# Tuning a nanobody against an NTP pyrophosphatase

The target is an NTP pyrophosphatase (non-canonical NTP hydrolase) from Alphaproteobacteria.

Target sequence: MTRFPPKMSHLENEAHNGIEALQQLAHETAKNAGWYTDPATGEKVERNFGEVVALMHSELSEALEADRKGSKDDKLHWRDGREVEFADCILRILDTAAALNLDVAGALIEKNRYNRQRADHKLQNRVAEGGKKY

Starting nanobody, numbered sequentially: QVQLVESGGGLVQAGGSLRLSCAASGRLEDIYLVGWFRQAPGKERDIVAAINRFGGPTYYADSVKGRFTISRDNAKNTVYLQMNSLKPEDTAVYYCNAILSKWGPGPDYRSWGQGTQVTVSS

Co-folded model of the target and the binder:
Amino acid sequence: MTRFPPKMSHLENEAHNGIEALQQLAHETAKNAGWYTDPATGEKVERNFGEVVALMHSELSEALEADRKGSKDDKLHWRDGREVEFADCILRILDTAAALNLDVAGALIEKNRYNRQRADHKLQNRVAEGGKKY
Amino acid sequence: QVQLVESGGGLVQAGGSLRLSCAASGRLEDIYLVGWFRQAPGKERDIVAAINRFGGPTYYADSVKGRFTISRDNAKNTVYLQMNSLKPEDTAVYYCNAILSKWGPGPDYRSWGQGTQVTVSS
């Protein structure tokens, strides 16, 4: 018998599982590409956190440039460049989360719940304060 | 295949300034990310600052924020690290690093300079 945390809705559970699967895929891809192995020694290496965050920022800078130029991706030429750069950023985040054992999938669900509850609370307060609204 | 040559290191008194240069053998616009790292004796090499190919600084370590500024000059294919208000704890070998593509099979996608010594005396 496990703890009884607040249960996820079906959609939240699907989203959580999908993000965790993508995290595993992204991290395996990065490991297979040699990002976590010293090429001279073959030993496992940790990545510098500041560097990986700088690379995430660089992906967002690429997205901004793609928007300015209205460009498609250089490799996936059928895709909007912004789509690919956002995807590259997300893949870097999830790879890093796997390497550092960070529960980003859980955090996304909890933060989205928090944001929904804040939005609902503000709407109820407006209706009560301003009288009849839609 | 990009060669990086650092210069500008030296001995300076605490409170002084130095400007490091990292000259690249290729166009800076073709380098995905350039970073400055430093390694103090007995410590691991750690990132200090980074700048992307569009000229935006993307990272500063908390220990150098407000004192160090990374910048680039595309005409000279050179990235700079302006270091002001230097402290003895800034003493280290400073390395320039280039990441040559967004994705790739490991270390062939990055290039390191030989390093330049910075020594800050009290």

Every structure and binding effect described here comes from a prediction model, not a laboratory measurement.

## CDR1 and CDR2 along the target's acidic helix

The first mutant combines Y32F in the binder's CDR1 with D108P in CDR3, and is predicted to bind about as tightly as the starting design. Binder Y32 rests on target L55, S58 and E62 and hydrogen-bonds to E59. Phenylalanine gives up that bond but touches all four, suggesting that the ring matters more than the hydroxyl. Binder position 108 makes no steady contact either way. The start remains the working design.

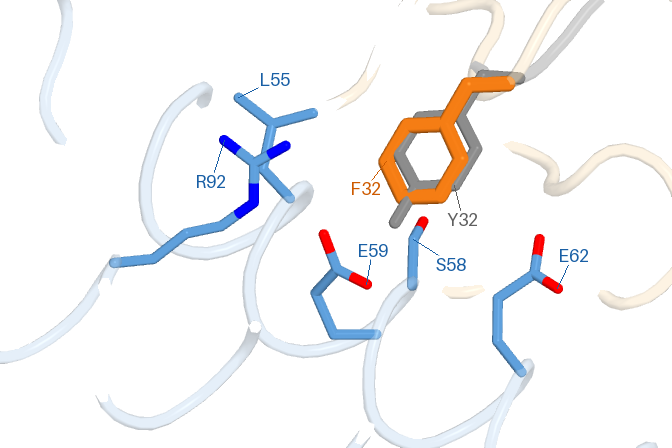
Y32F beside target L55, S58, E59 and E62, with the old side chain gray, the new one orange and target residues blue. In every panel, a dashed line is a polar contact in that particular model; the text follows the consensus of the predictions, so the two can differ.

Pairing F54L in CDR2 with D108P seems to hurt predicted binding. Binder F54 lies against target S61, E62 and E65, but the mutant cannot be placed reliably, so there are no new contacts to explain the loss. Both mutations are dropped.

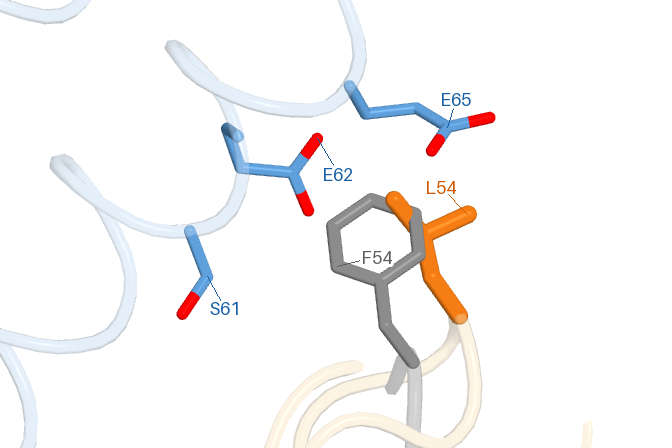
F54L with target S61, E62 and E65.

With F54L and D108G, the modelled interaction gains strength. Leucine covers the same target residues as phenylalanine, and binder G108 has no steady partner. Only position 108 separates this mutant from the previous one, so glycine suits this background better than proline, perhaps through its effect on CDR3's shape. Both mutations enter the working design.

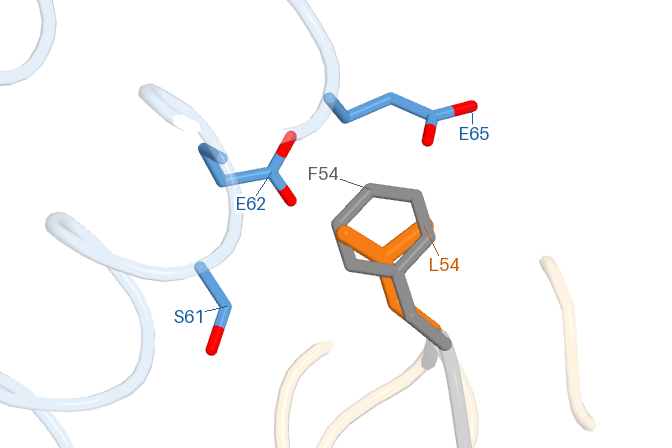
F54L against target S61, E62 and E65.

## CDR3 and the patch around target G50 and A54

Y59S in CDR2 and G106L in CDR3 are predicted to leave the binder holding on far less tightly. Beforehand, binder Y59 sits against target G50, and binder G106 just grazes target A33. The mutant has no dependable pose. Serine may be too short to cover the target's glycine, or leucine may crowd the loop. Neither is kept.

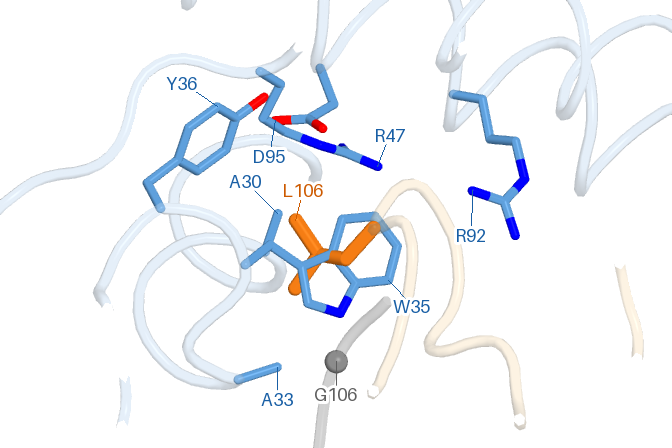
G106L overlaid on the earlier design's pose, near target A30, A33, W35 and R92.

Y109F, alone in CDR3, seems to help computed binding. Neither ring touches the target steadily, but binder W103 gains a backbone hydrogen bond to target W35, and binder P105 settles against target W35 and R47. Removing the hydroxyl plausibly acts indirectly, by changing how the loop sits. Y109F joins the working design.

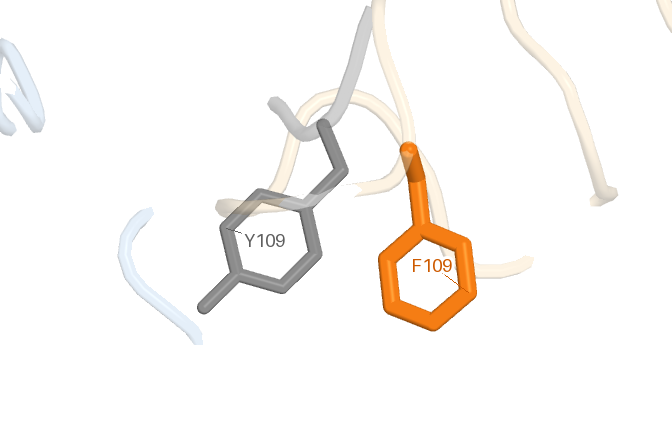
Y109F, with the old binder overlaid on the new pose and no target residue near enough to draw.

The mutant carrying L33I in CDR1 and Y59H loses a great deal of predicted strength. In the working design, binder L33 meets target A54 and L55, while binder Y59 covers target G50. A branch nearer the backbone or a smaller, more polar ring could spoil that fit, but without a reliable pose the cause stays open. Both are discarded.

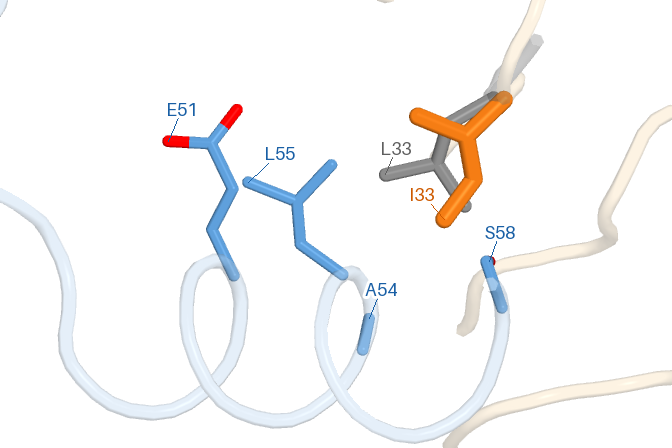
L33I with target E51, A54, L55 and S58.

Y59F with P105D is expected to leave the binder less tightly bound. Binder F59 still reaches target G50. Binder D105 trades proline's packing against target W35 and R47 for a backbone hydrogen bond to W35. Meanwhile, binder K102 loses its salt bridges to target E59 and D88 and its backbone bond to R92. An added negative charge may be unwelcome near this acidic site. The working design is unchanged.

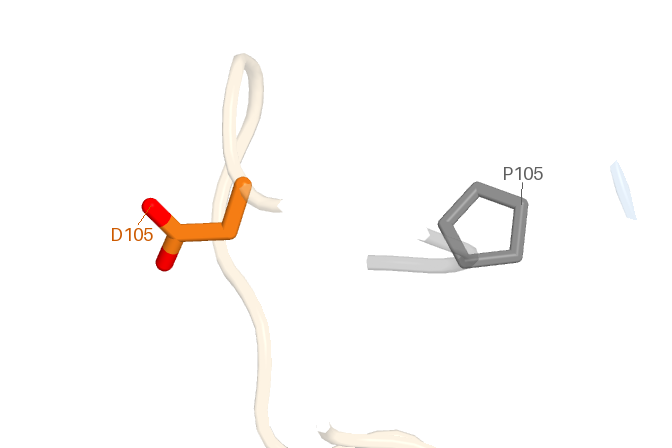
P105D, with the old binder overlaid on the new pose and no target residue within drawing range.

L33F plus P105V also appears to hurt binding in the model. Both new side chains keep the old contacts, and binder F33 adds target E51. However, binder I99 loses that glutamate, and binder P107 leaves target G34 and P39. Binder W103 gains packing, apparently too little to compensate. Neither mutation is retained.

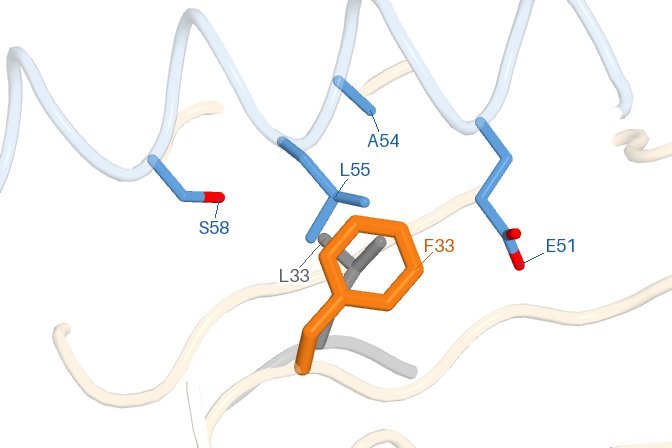
L33F among target E51, A54, L55 and S58.

## Around target E51 and E59

With Y32Q, A50K in CDR2 and R110Y in CDR3, the predicted interaction is far weaker than the working design's. These mutations remove the ring lying on the target helix, put a long lysine where alanine only brushed target A54, and remove the charge that paired with target E51. No trustworthy pose emerges, and any of them could be responsible. All are dropped.

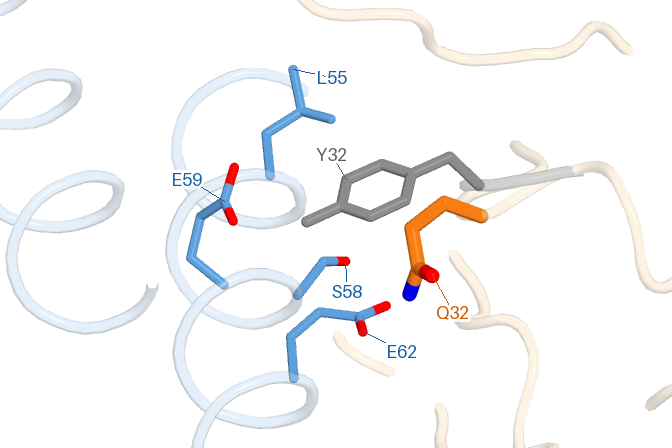
Y32Q overlaid on the earlier design's pose, beside target L55, S58, E59 and E62.

Y32F by itself probably leaves modelled binding about as tight as before. Packing again replaces the hydrogen bond to target E59. Binder L54 slips off target E62 and binder I99 off target E51, at little apparent cost. The hydroxyl looks dispensable, but the working design keeps its tyrosine.

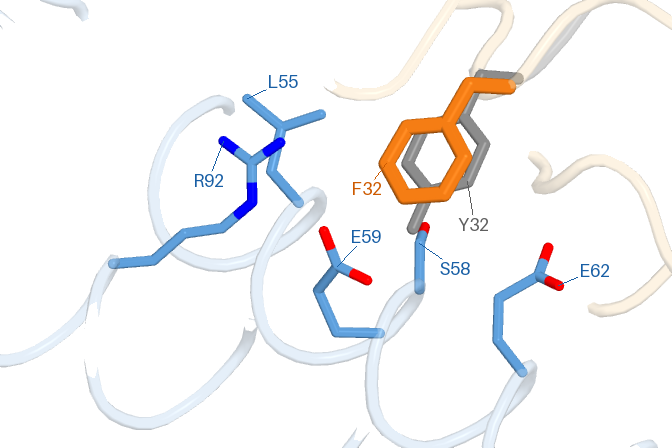
Y32F with target L55, S58, E59, E62 and R92.

## CDR3 between target W35 and R92

G108P alone seems to hurt predicted binding badly. Proline reaches target W35, where glycine had no steady contact, and binder Y59 and W103 gain packing too. Yet binder K102 loses its salt bridges to target E59 and D88 and its backbone bond to R92. In this background, a stiffer loop may hold the lysine away from its partners. Glycine stays.

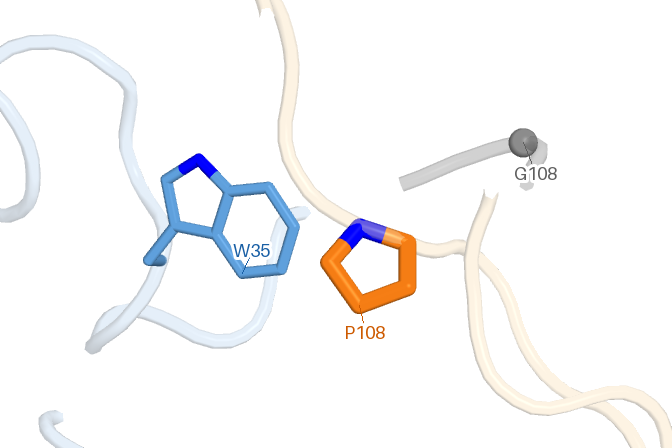
G108P and target W35, with the old binder overlaid on the new pose.

The K102T and P105M mutant loses computed strength against the working design. Binder K102 pairs with target E59, E85 and D88, whereas short, neutral threonine only skims the surface. Binder M105 packs widely, including against target A26, A30, L91 and R92, while binder L33, I99 and P107 each shed contact. The new packing seems not to repay these losses, and the pair is set aside.

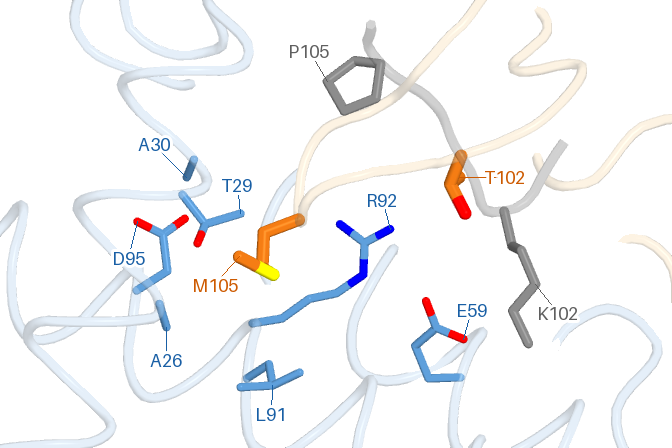
P105M and K102T near target A26, A30, E59, L91 and R92, with the old binder overlaid on the new pose.

## The target helix from E51 to E65

L54V and G56S, both in CDR2, are predicted to loosen binding greatly. Binder L54 spans target S61, E62 and E65, but the shorter valine scarcely reaches S61 and E65. Binder S56 adds only a faint touch on target S61, where glycine had no steady contact. Lost reach is a plausible cause, though the mutations are not tested separately. Neither is kept.

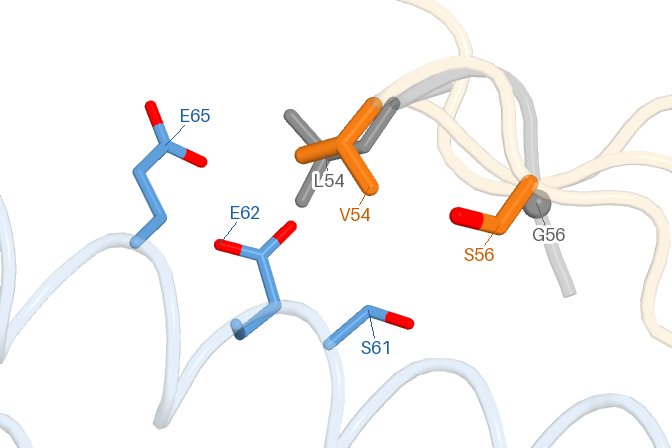
L54V and G56S with target S61, E62 and E65.

Combining Y32F, N97H at the base of CDR3, and G108P seems to help predicted binding. Binder N97 hardly touches target E51, while histidine hydrogen-bonds to it. Binder F32 stays on the helix, binder P108 meets target G34 and W35, and binder I99 also reaches W35.

On this same background, Y32F alone is neutral and G108P alone very unfavorable. That points to N97H or its interplay with the others, although it is never tried alone. Binder K102 loses the same bonds as with G108P alone, so their loss cannot by itself decide the outcome. All three mutations enter the working design.

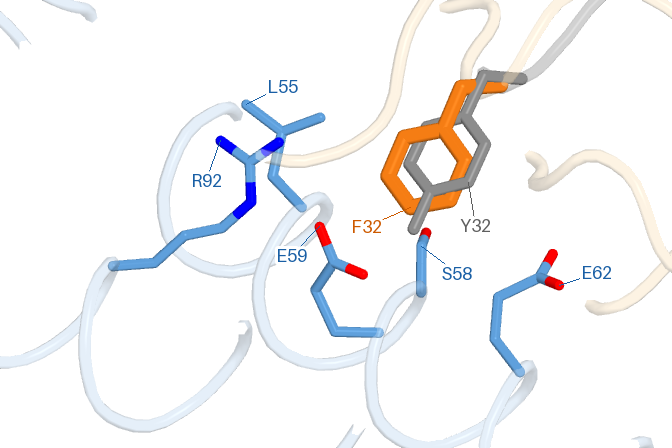
Y32F next to target L55, S58, E59, E62 and R92.

With R53K in CDR2 and I99T in CDR3, the modelled interaction weakens sharply. Binder R53 forms a salt bridge with target E62, and binder I99 nestles against target W35, E51 and L55. Lysine keeps the charge with different geometry, and threonine offers less nonpolar surface. Either could matter, but the mutant yields no convincing pose to inspect. Both are discarded.

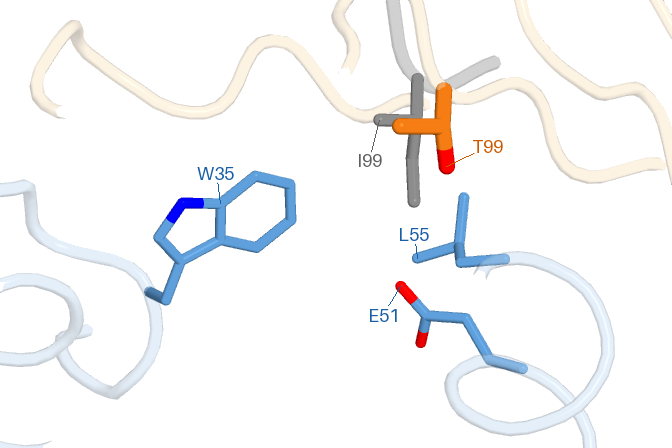
I99T with target W35, E51 and L55.

G56D in CDR2 and S101A in CDR3 are expected to leave the binder more tightly bound. Unlike glycine, binder D56 hydrogen-bonds to target S61, and binder N52 gains a bond to target S58. Binder position 101 stays peripheral, grazing target R92 before and both W35 and R92 after. The added hydrogen bonds may explain the gain, though alanine could contribute. Both mutations are kept.

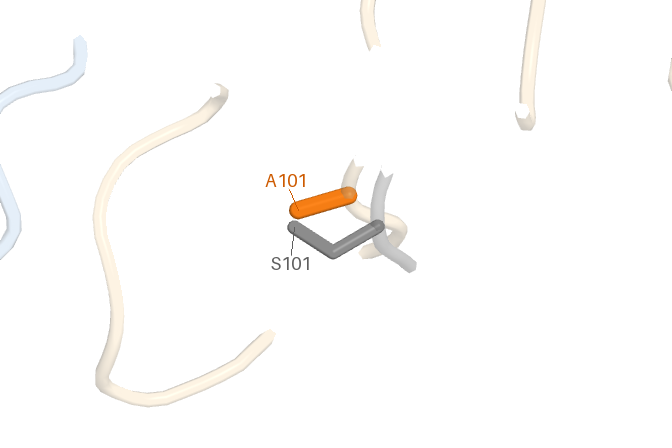
S101A, with no target residue close enough to draw.

## What this target wants from a binder

The best design overall carries Y32F, F54L, G56D, N97H, S101A, D108P and Y109F, and is predicted to bind far better than the start.

Final sequence: QVQLVESGGGLVQAGGSLRLSCAASGRLEDIFLVGWFRQAPGKERDIVAAINRLGDPTYYADSVKGRFTISRDNAKNTVYLQMNSLKPEDTAVYYCHAILAKWGPGPPFRSWGQGTQVTVSS

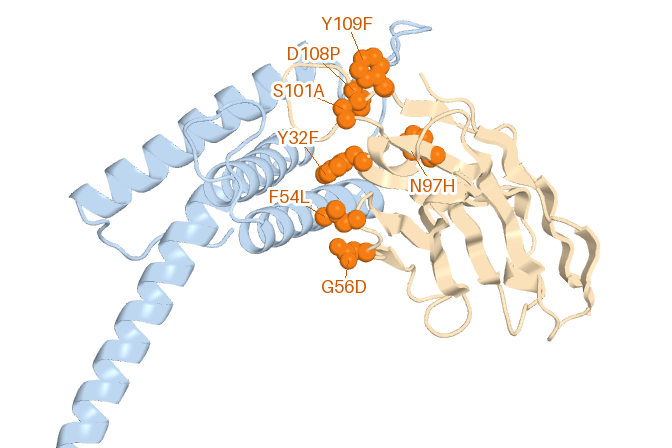
The final complex, with the target pale blue, the binder pale orange and side chains that differ from the start as orange spheres.

Along the target's acidic helix, the predictions favor nonpolar cover: an aromatic ring at binder position 32, leucine at 33, leucine or phenylalanine at 54, and tyrosine at 59. Polar partners surround them. Binder R53 pairs with target E62, binder N52 and D56 bond to the helix's serines, and binder H97 bonds to target E51. Framework residues F37, D46 and I47 hold the area around target N48.

In CDR3, the predictions favor a long positive side chain at 102, and in the final model binder K102 again bridges target E59, E85 and D88. Binder W103 supplies broad aromatic packing around target L91 and R92, while binder I99 and P108 cover target W35, whose backbone bonds to binder R110. Phenylalanine is preferred to tyrosine at binder position 109, despite making no steady contact.

The predictions disfavor combinations that remove the binder's ring at 32, shorten 54 to valine, make 99 polar, neutralize 102, or replace L33, Y59 or P105, though none of these changes is isolated. Proline at 108 needs particular care: it improves on glycine only in the company of F32 and H97.